# Nanobody mutations against a Brassica Replication protein A OB domain-containing protein

Target sequence: MKTSEQIPNLSRFNLSPFPDILSQSNVDDVFIDILGEIVGMGEITERKYAGHSTKLLDIQLRDLSETIIECTLWENHAEDVHSYMKNNKTGPVILIGSLMRTKKFNGKISVQNSRFSTKLFLNEEDIDEISEFKKG

Starting nanobody, numbered sequentially rather than by an antibody scheme: EVQLVESGGGLVQPGGSLRLSCTASGMTGSISIMGWYRQAPGNQRELAATINSRGITYYADSVKGRFTISRDKNTVYLQMNSLKPEDTAVYYCHLSLQIGPGYDLDYWGQGTQVTVSS

In silico complex, binder last:
Amino acid sequence: MKTSEQIPNLSRFNLSPFPDILSQSNVDDVFIDILGEIVGMGEITERKYAGHSTKLLDIQLRDLSETIIECTLWENHAEDVHSYMKNNKTGPVILIGSLMRTKKFNGKISVQNSRFSTKLFLNEEDIDEISEFKKG
Amino acid sequence: EVQLVESGGGLVQPGGSLRLSCTASGMTGSISIMGWYRQAPGNQRELAATINSRGITYYADSVKGRFTISRDKNTVYLQMNSLKPEDTAVYYCHLSLQIGPGYDLDYWGQGTQVTVSS
Repeated sequence: MKTSEQIPNLSRFNLSPFPDILSQSNVDDVFIDILGEIVGMGEITERKYAGHSTKLLDIQLRDLSETIIECTLWENHAEDVHSYMKNNKTGPVILIGSLMRTKKFNGKISVQNSRFSTKLFLNEEDIDEISEFKKG
Repeated sequence: EVQLVESGGGLVQPGGSLRLSCTASGMTGSISIMGWYRQAPGNQRELAATINSRGITYYADSVKGRFTISRDKNTVYLQMNSLKPEDTAVYYCHLSLQIGPGYDLDYWGQGTQVTVSS
């Protein structure tokens, strides 16, 4: 039995609920922390822009409100998550992404990693937020 | 070709202030984010502050209330007040330039040393 006494400052993360991310109209390139279950994953692909080639992976995340957001992972984060999912095929995979960026395209909001600030945590059992997510 | 020209670093006593500036030129796309990262010896480069194209700012917890980021056109500034020895680092100007839908390139300055010591 747990109380709601943990106000506010003990969390390593300032998590944004997915409904809030999606309802915050028209704000792209804002840094947020997210927590969700990976419920979909595409394949690693390459994209070229003006001669620059980069790898990406599209995933779908679902939070406890059952809201799903699209997430694009770039470069090492794409490869890390893809490898983790291939090697860990049982049970839910809970992701925390710190310092993710919001993006808006064609009226749709998604999140992606920042290249140099984002840290990803996958099923890290010593992280309280992940343990609490799995209970709900 | 994109160039970032930084200035403003130096040696300062604890409690002092410095103002960094960085001017971007040569862009072929839209600036989505400008900001400052820092790297202390033996550490990874970490985000200090950013400002997006709408003026929305972000600050790392370690600098909130002491650092202020601002932007005038293609120049970004970092006003650093109440400096502590822990702020000693190389500070890098960062530019995120949107060159396609949902796709940005990142550009970095050469870095400017900030040293806070008595």

All structures and binding effects here come from computation, not experiment.

## Ile99 to Val, Tyr103 to Trp

Problem: What do Ile99 to Val and Tyr103 to Trp do in the nanobody's CDR3 loop?

Solution: Computed binding goes up, and this design becomes the parent. Val99 keeps isoleucine's contact with target Tyr49. Trp103 still meets target Tyr49 and Trp74 but trades Thr54 and Arg115 for Arg47 and Lys48. The broader ring may help, though neither mutation is tested alone.

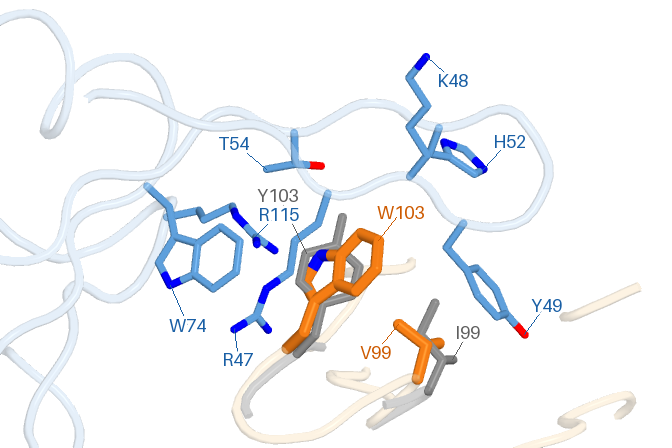
Tyr103 to Trp and Ile99 to Val near target Tyr49 and Trp74, with old side chains gray, new ones orange and target residues blue. Only one of the repeated predictions is pictured each time, with dashes for its possible hydrogen bonds; the description keeps to bonds found in a majority of the models.

## Asn52 to Phe, Leu105 to Glu

Problem: How does the parent take Asn52 to Phe in CDR2 with Leu105 to Glu in CDR3?

Solution: The modelled interface deteriorates. Phe52 lies against target Asp29, Val30 and Phe31 but cannot make asparagine's hydrogen bonds to the Asp28 and Asp29 backbone, a plausible cost. Glu105 keeps leucine's contact with target Tyr49.

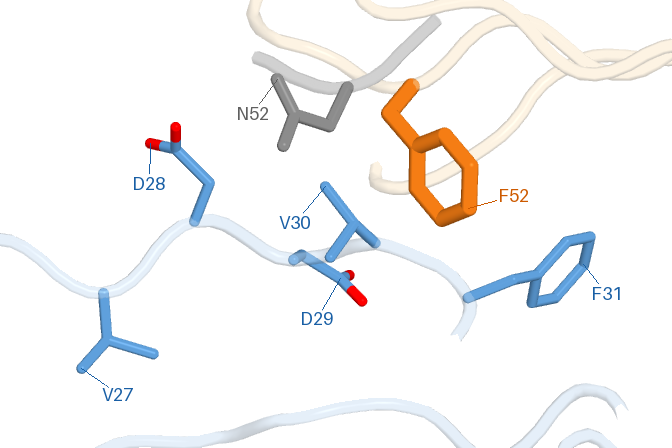
Asn52 to Phe beside target Asp28 through Phe31.

## Ser32 to Ala, Thr50 to Val, Asp104 to Lys

Problem: What follows from Ser32 to Ala (CDR1), Thr50 to Val (CDR2) and Asp104 to Lys (CDR3)?

Solution: Computed binding falls steeply, leaving no reliable pose. In the parent, Ser32 hydrogen-bonds to target Arg101, Thr50 grazes Phe31, and Asp104 forms salt bridges with Arg101 and Lys103. Lysine would likely repel those positive partners.

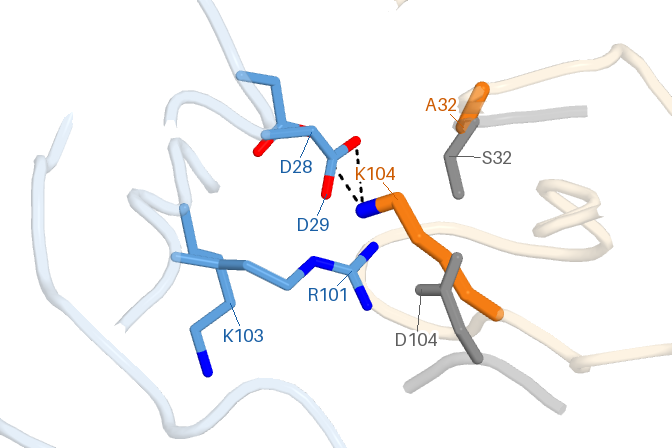
Asp104 to Lys and Ser32 to Ala near target Arg101 and Lys103.

## Tyr58 to Phe, Val99 to Ile, Asp104 to Ser

Problem: What about Tyr58 to Phe in CDR2, with Val99 to Ile and Asp104 to Ser?

Solution: The design is a far poorer predicted binder and cannot be placed confidently. Phenylalanine retains the ring that Tyr58 rests on target Phe31 and Leu99, and the starting nanobody accommodated Ile99. Suspicion therefore falls on losing Asp104's charge.

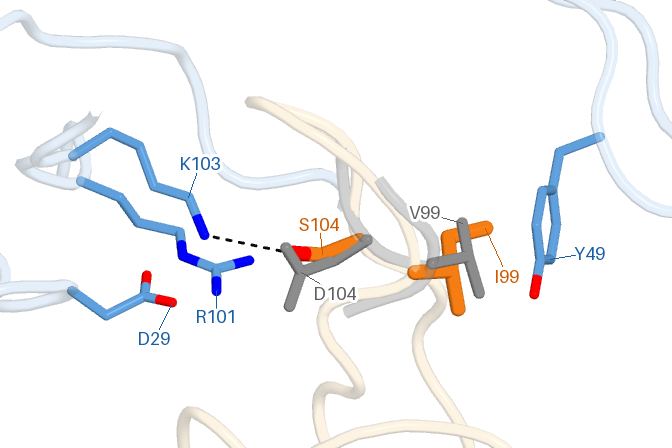
Asp104 to Ser and Val99 to Ile, with target Tyr49, Arg101 and Lys103.

## Thr50 to Glu, Asp106 to Leu

Problem: What is the effect of Thr50 to Glu with Asp106 to Leu in CDR3?

Solution: The predicted effect is strongly negative, and the pose is uncertain. Leucine cannot keep Asp106's salt bridge to target Arg115, while Glu50 would put a charge near hydrophobic target Phe31. Either could be responsible.

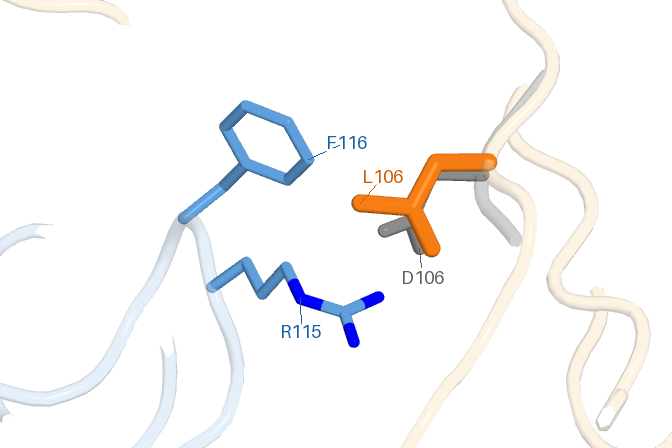
Asp106 to Leu, overlaid on the parent's pose, beside target Arg115 and Phe116.

## Ser96 to Tyr, Gly102 to Val, Leu105 to Met

Problem: How does CDR3 respond to Ser96 to Tyr, Gly102 to Val and Leu105 to Met?

Solution: Computed binding goes down. Tyr96 touches target Arg101 but swaps serine's hydrogen bond there for one to the Arg115 backbone. Val102 keeps its backbone bond to target Gln112 and adds contact with Phe105, while Met105 only brushes Tyr49, where leucine packed. The losses may outweigh the gains.

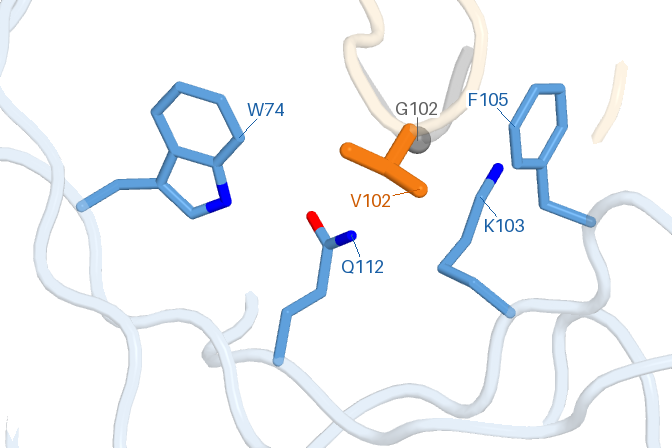
Gly102 to Val near target Phe105 and Gln112.

## Trp103 to Phe

Problem: What does Trp103 to Phe do alone?

Solution: The modelled interface improves, making this the parent. Phe103 keeps target Arg47, Tyr49 and Trp74, releasing Lys48 and reaching Thr54. A six-membered ring seems to fit this site better than the bulkier indole.

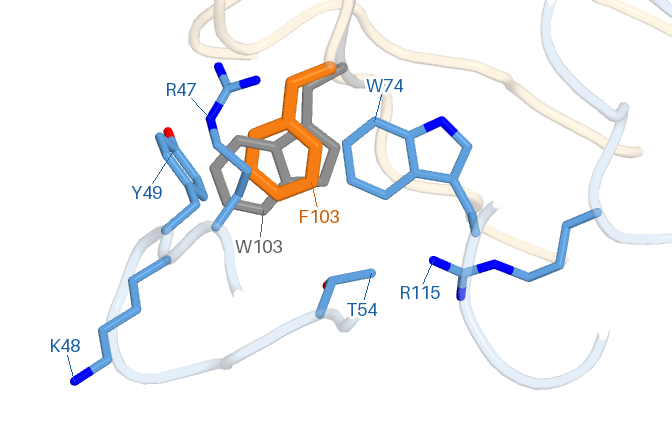
Trp103 to Phe among target Arg47, Tyr49, Thr54 and Trp74.

## Ser96 to Asp, Val99 to Leu, Phe103 to Asp

Problem: How do Ser96 to Asp, Val99 to Leu and Phe103 to Asp fare together?

Solution: They are predicted to destabilize the complex greatly, and no dependable pose emerges. Replacing the ring between target Tyr49 and Trp74 with a small charged group is a likely cause. The parent's Ser96 bond to target Arg101 and Val99 contact with Tyr49 may also suffer.

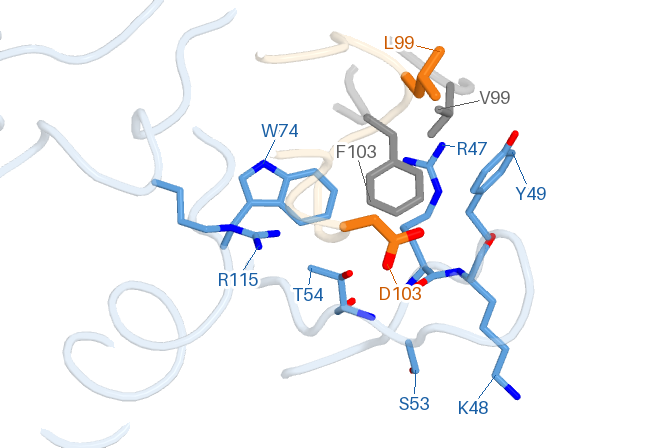
Phe103 to Asp and Val99 to Leu, overlaid on the parent's pose, near target Tyr49 and Trp74.

## Ile33 to Leu, Gly100 to Leu, Phe103 to Tyr

Problem: What comes of Ile33 to Leu in CDR1, with Gly100 to Leu and Phe103 to Tyr in CDR3?

Solution: This is a better predicted binder and the new parent. Leu33 preserves contacts with target Asp29, Phe31 and Arg101. Where glycine merely skimmed target Arg47, Leu100 packs against Tyr49. Tyr103 keeps the ring contacts, adds target Lys48, and hydrogen-bonds to Thr54 and the Arg47 backbone. Both CDR3 mutations plausibly contribute.

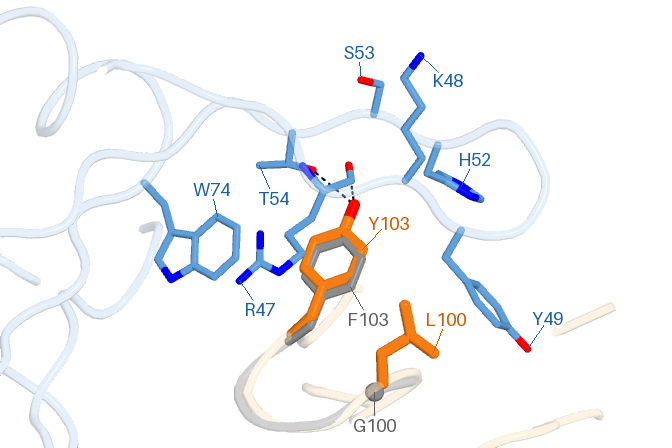
Phe103 to Tyr and Gly100 to Leu beside target Arg47, Tyr49 and Thr54.

## Leu100 to Asn, Asp106 to Trp

Problem: What happens with Leu100 to Asn and Asp106 to Trp?

Solution: Computed binding drops sharply, with no trustworthy pose. Polar asparagine probably covers target Tyr49 less well than leucine, and tryptophan cannot supply the salt bridge to target Arg115.

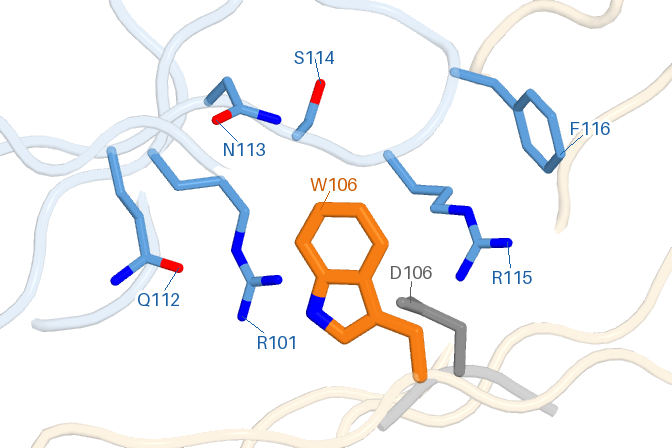
Asp106 to Trp near target Arg115 and Phe116.

## Asn52 to Trp

Problem: What does Asn52 to Trp change by itself?

Solution: The modelled interface deteriorates badly. Trp52 bonds to target Asp29 and touches Val30 and Phe31, but loses the Asp28 backbone bond. Binder Leu33 also leaves target Asp29 and Phe31, and binder Arg54 loses its bond to Asn26, suggesting that the bulk displaces neighbors.

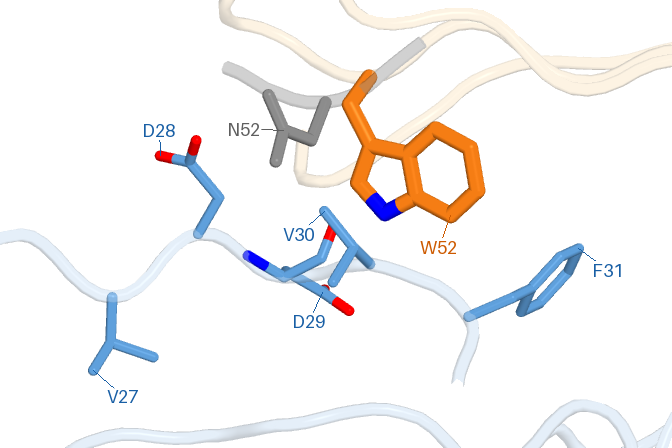
Asn52 to Trp beside target Asp28 through Phe31.

## Asn52 to Phe, Ser96 to Phe, Tyr103 to Lys

Problem: Where do Asn52 to Phe, Ser96 to Phe and Tyr103 to Lys lead?

Solution: The predicted effect is heavily negative, and the pose is unresolved. The phenylalanines cannot make the parent's hydrogen bonds to target Asp28, Asp29 and Arg101. Lys103 would bring a positive charge near target Arg47 and Lys48 in place of a ring.

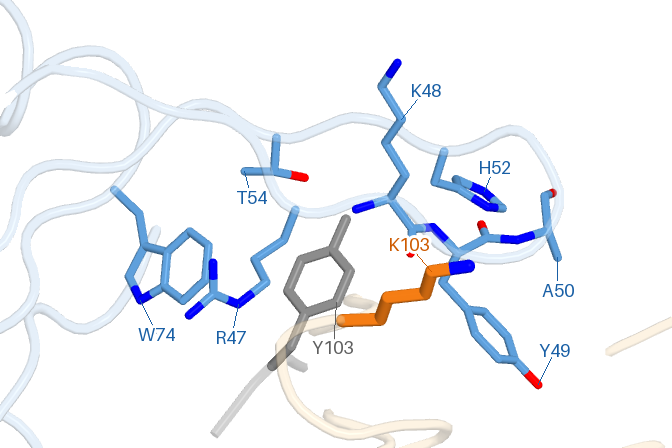
Tyr103 to Lys, overlaid on the parent's pose, near target Arg47, Lys48 and Tyr49.

## Tyr103 to Asn

Problem: How does Tyr103 to Asn compare with the parent?

Solution: It is a much poorer predicted binder. Asn103 retains only target Trp74, losing Arg47, Lys48, Tyr49 and Thr54. A short polar side chain apparently cannot span this site.

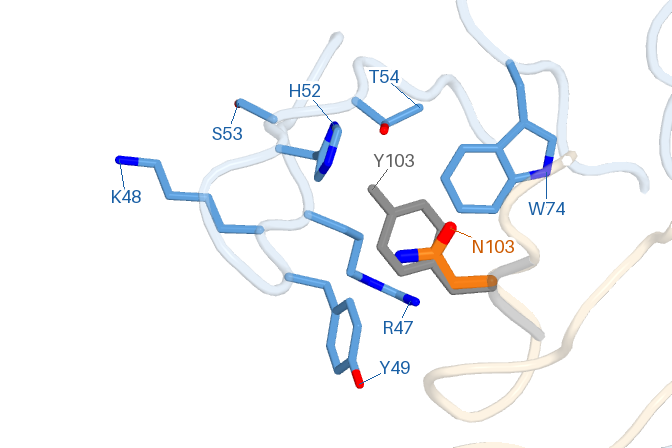
Tyr103 to Asn among target Arg47, Tyr49, Thr54 and Trp74.

## Tyr103 to Asp, Asp106 to Glu

Problem: What results from Tyr103 to Asp with Asp106 to Glu?

Solution: Computed binding goes far down. Of tyrosine's partners, Asp103 keeps only target Trp74, though it gains a salt bridge to Arg115. Glu106 shifts its salt bridge from target Arg115 to Arg101. These pairings seemingly cannot replace the ring.

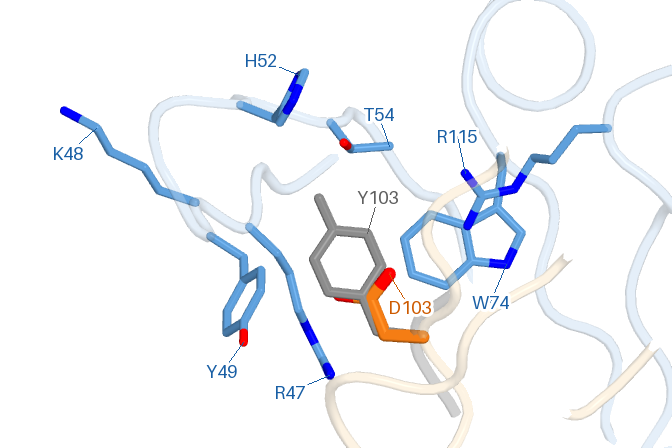
Tyr103 to Asp near target Trp74 and Arg115.

## Arg54 to Lys

Problem: What does Arg54 to Lys do in CDR2?

Solution: Computed binding is about unchanged, and the parent stays. Lysine hardly reaches target Asn26, whose backbone arginine hydrogen-bonded, so that bond appears dispensable.

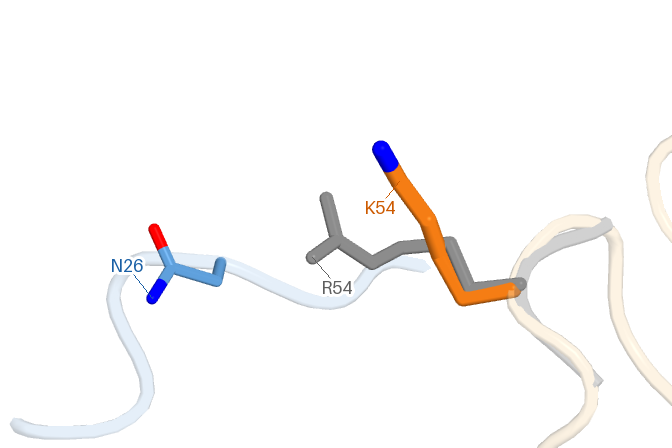
Arg54 to Lys beside target Asn26.

## Pro101 to Leu, Asp104 to Tyr

Problem: How do Pro101 to Leu and Asp104 to Tyr affect CDR3?

Solution: They are predicted to destabilize the complex severely. Leu101 still meets target Phe105, but Tyr104 merely touches Lys103, and the salt bridges to Arg101 and Lys103 vanish. Binder Gly102 and Tyr103 lose their bonds to target Gln112 and the Arg47 backbone, perhaps because the loop shifts.

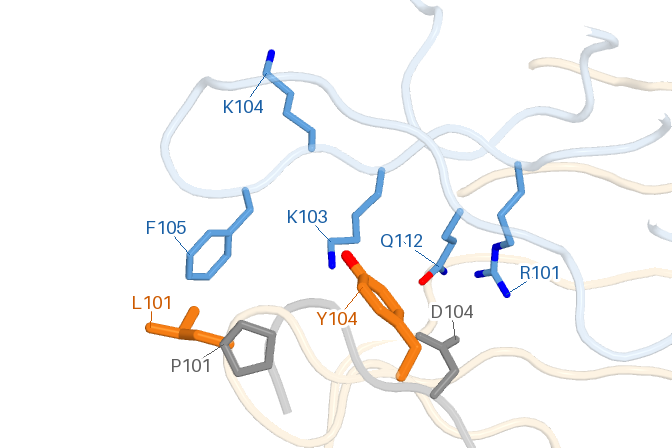
Asp104 to Tyr and Pro101 to Leu near target Arg101, Lys103 and Phe105.

## What the predictions favor

The best design carries Ile33 to Leu, Ile99 to Val and Gly100 to Leu, with the original Tyr103 restored. It is a far better predicted binder than the start, with a confidently modelled interface.

Final sequence: EVQLVESGGGLVQPGGSLRLSCTASGMTGSISLMGWYRQAPGNQRELAATINSRGITYYADSVKGRFTISRDKNTVYLQMNSLKPEDTAVYYCHLSLQVLPGYDLDYWGQGTQVTVSS

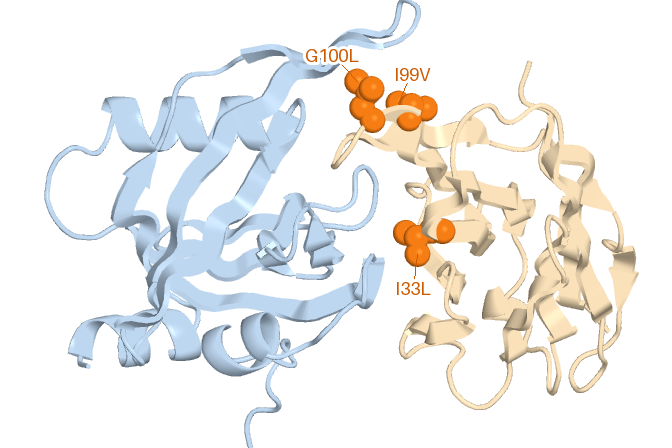
The final complex, with the target pale blue, the binder pale orange and side chains differing from the start as orange spheres.

The predictions favor an aromatic ring at binder position 103, among target Arg47, Tyr49, Thr54 and Trp74, with hydrophobic Val99 and Leu100 against Tyr49. Binder Leu33, Leu47 and Tyr58 cover target Phe31, while framework Tyr37 and Trp108 meet Phe116.

They also favor keeping binder Asp104 opposite target Arg101 and Lys103, Asp106 opposite Arg115, and Ser96 bonded to Arg101, although these were only replaced alongside other mutations. Binder position 52 suits compact, hydrogen-bonding asparagine, while position 54 accepts arginine or lysine.

The models argue against bulky rings at binder position 52, short polar or charged side chains at 103, and removing the negative charge at 104 or 106.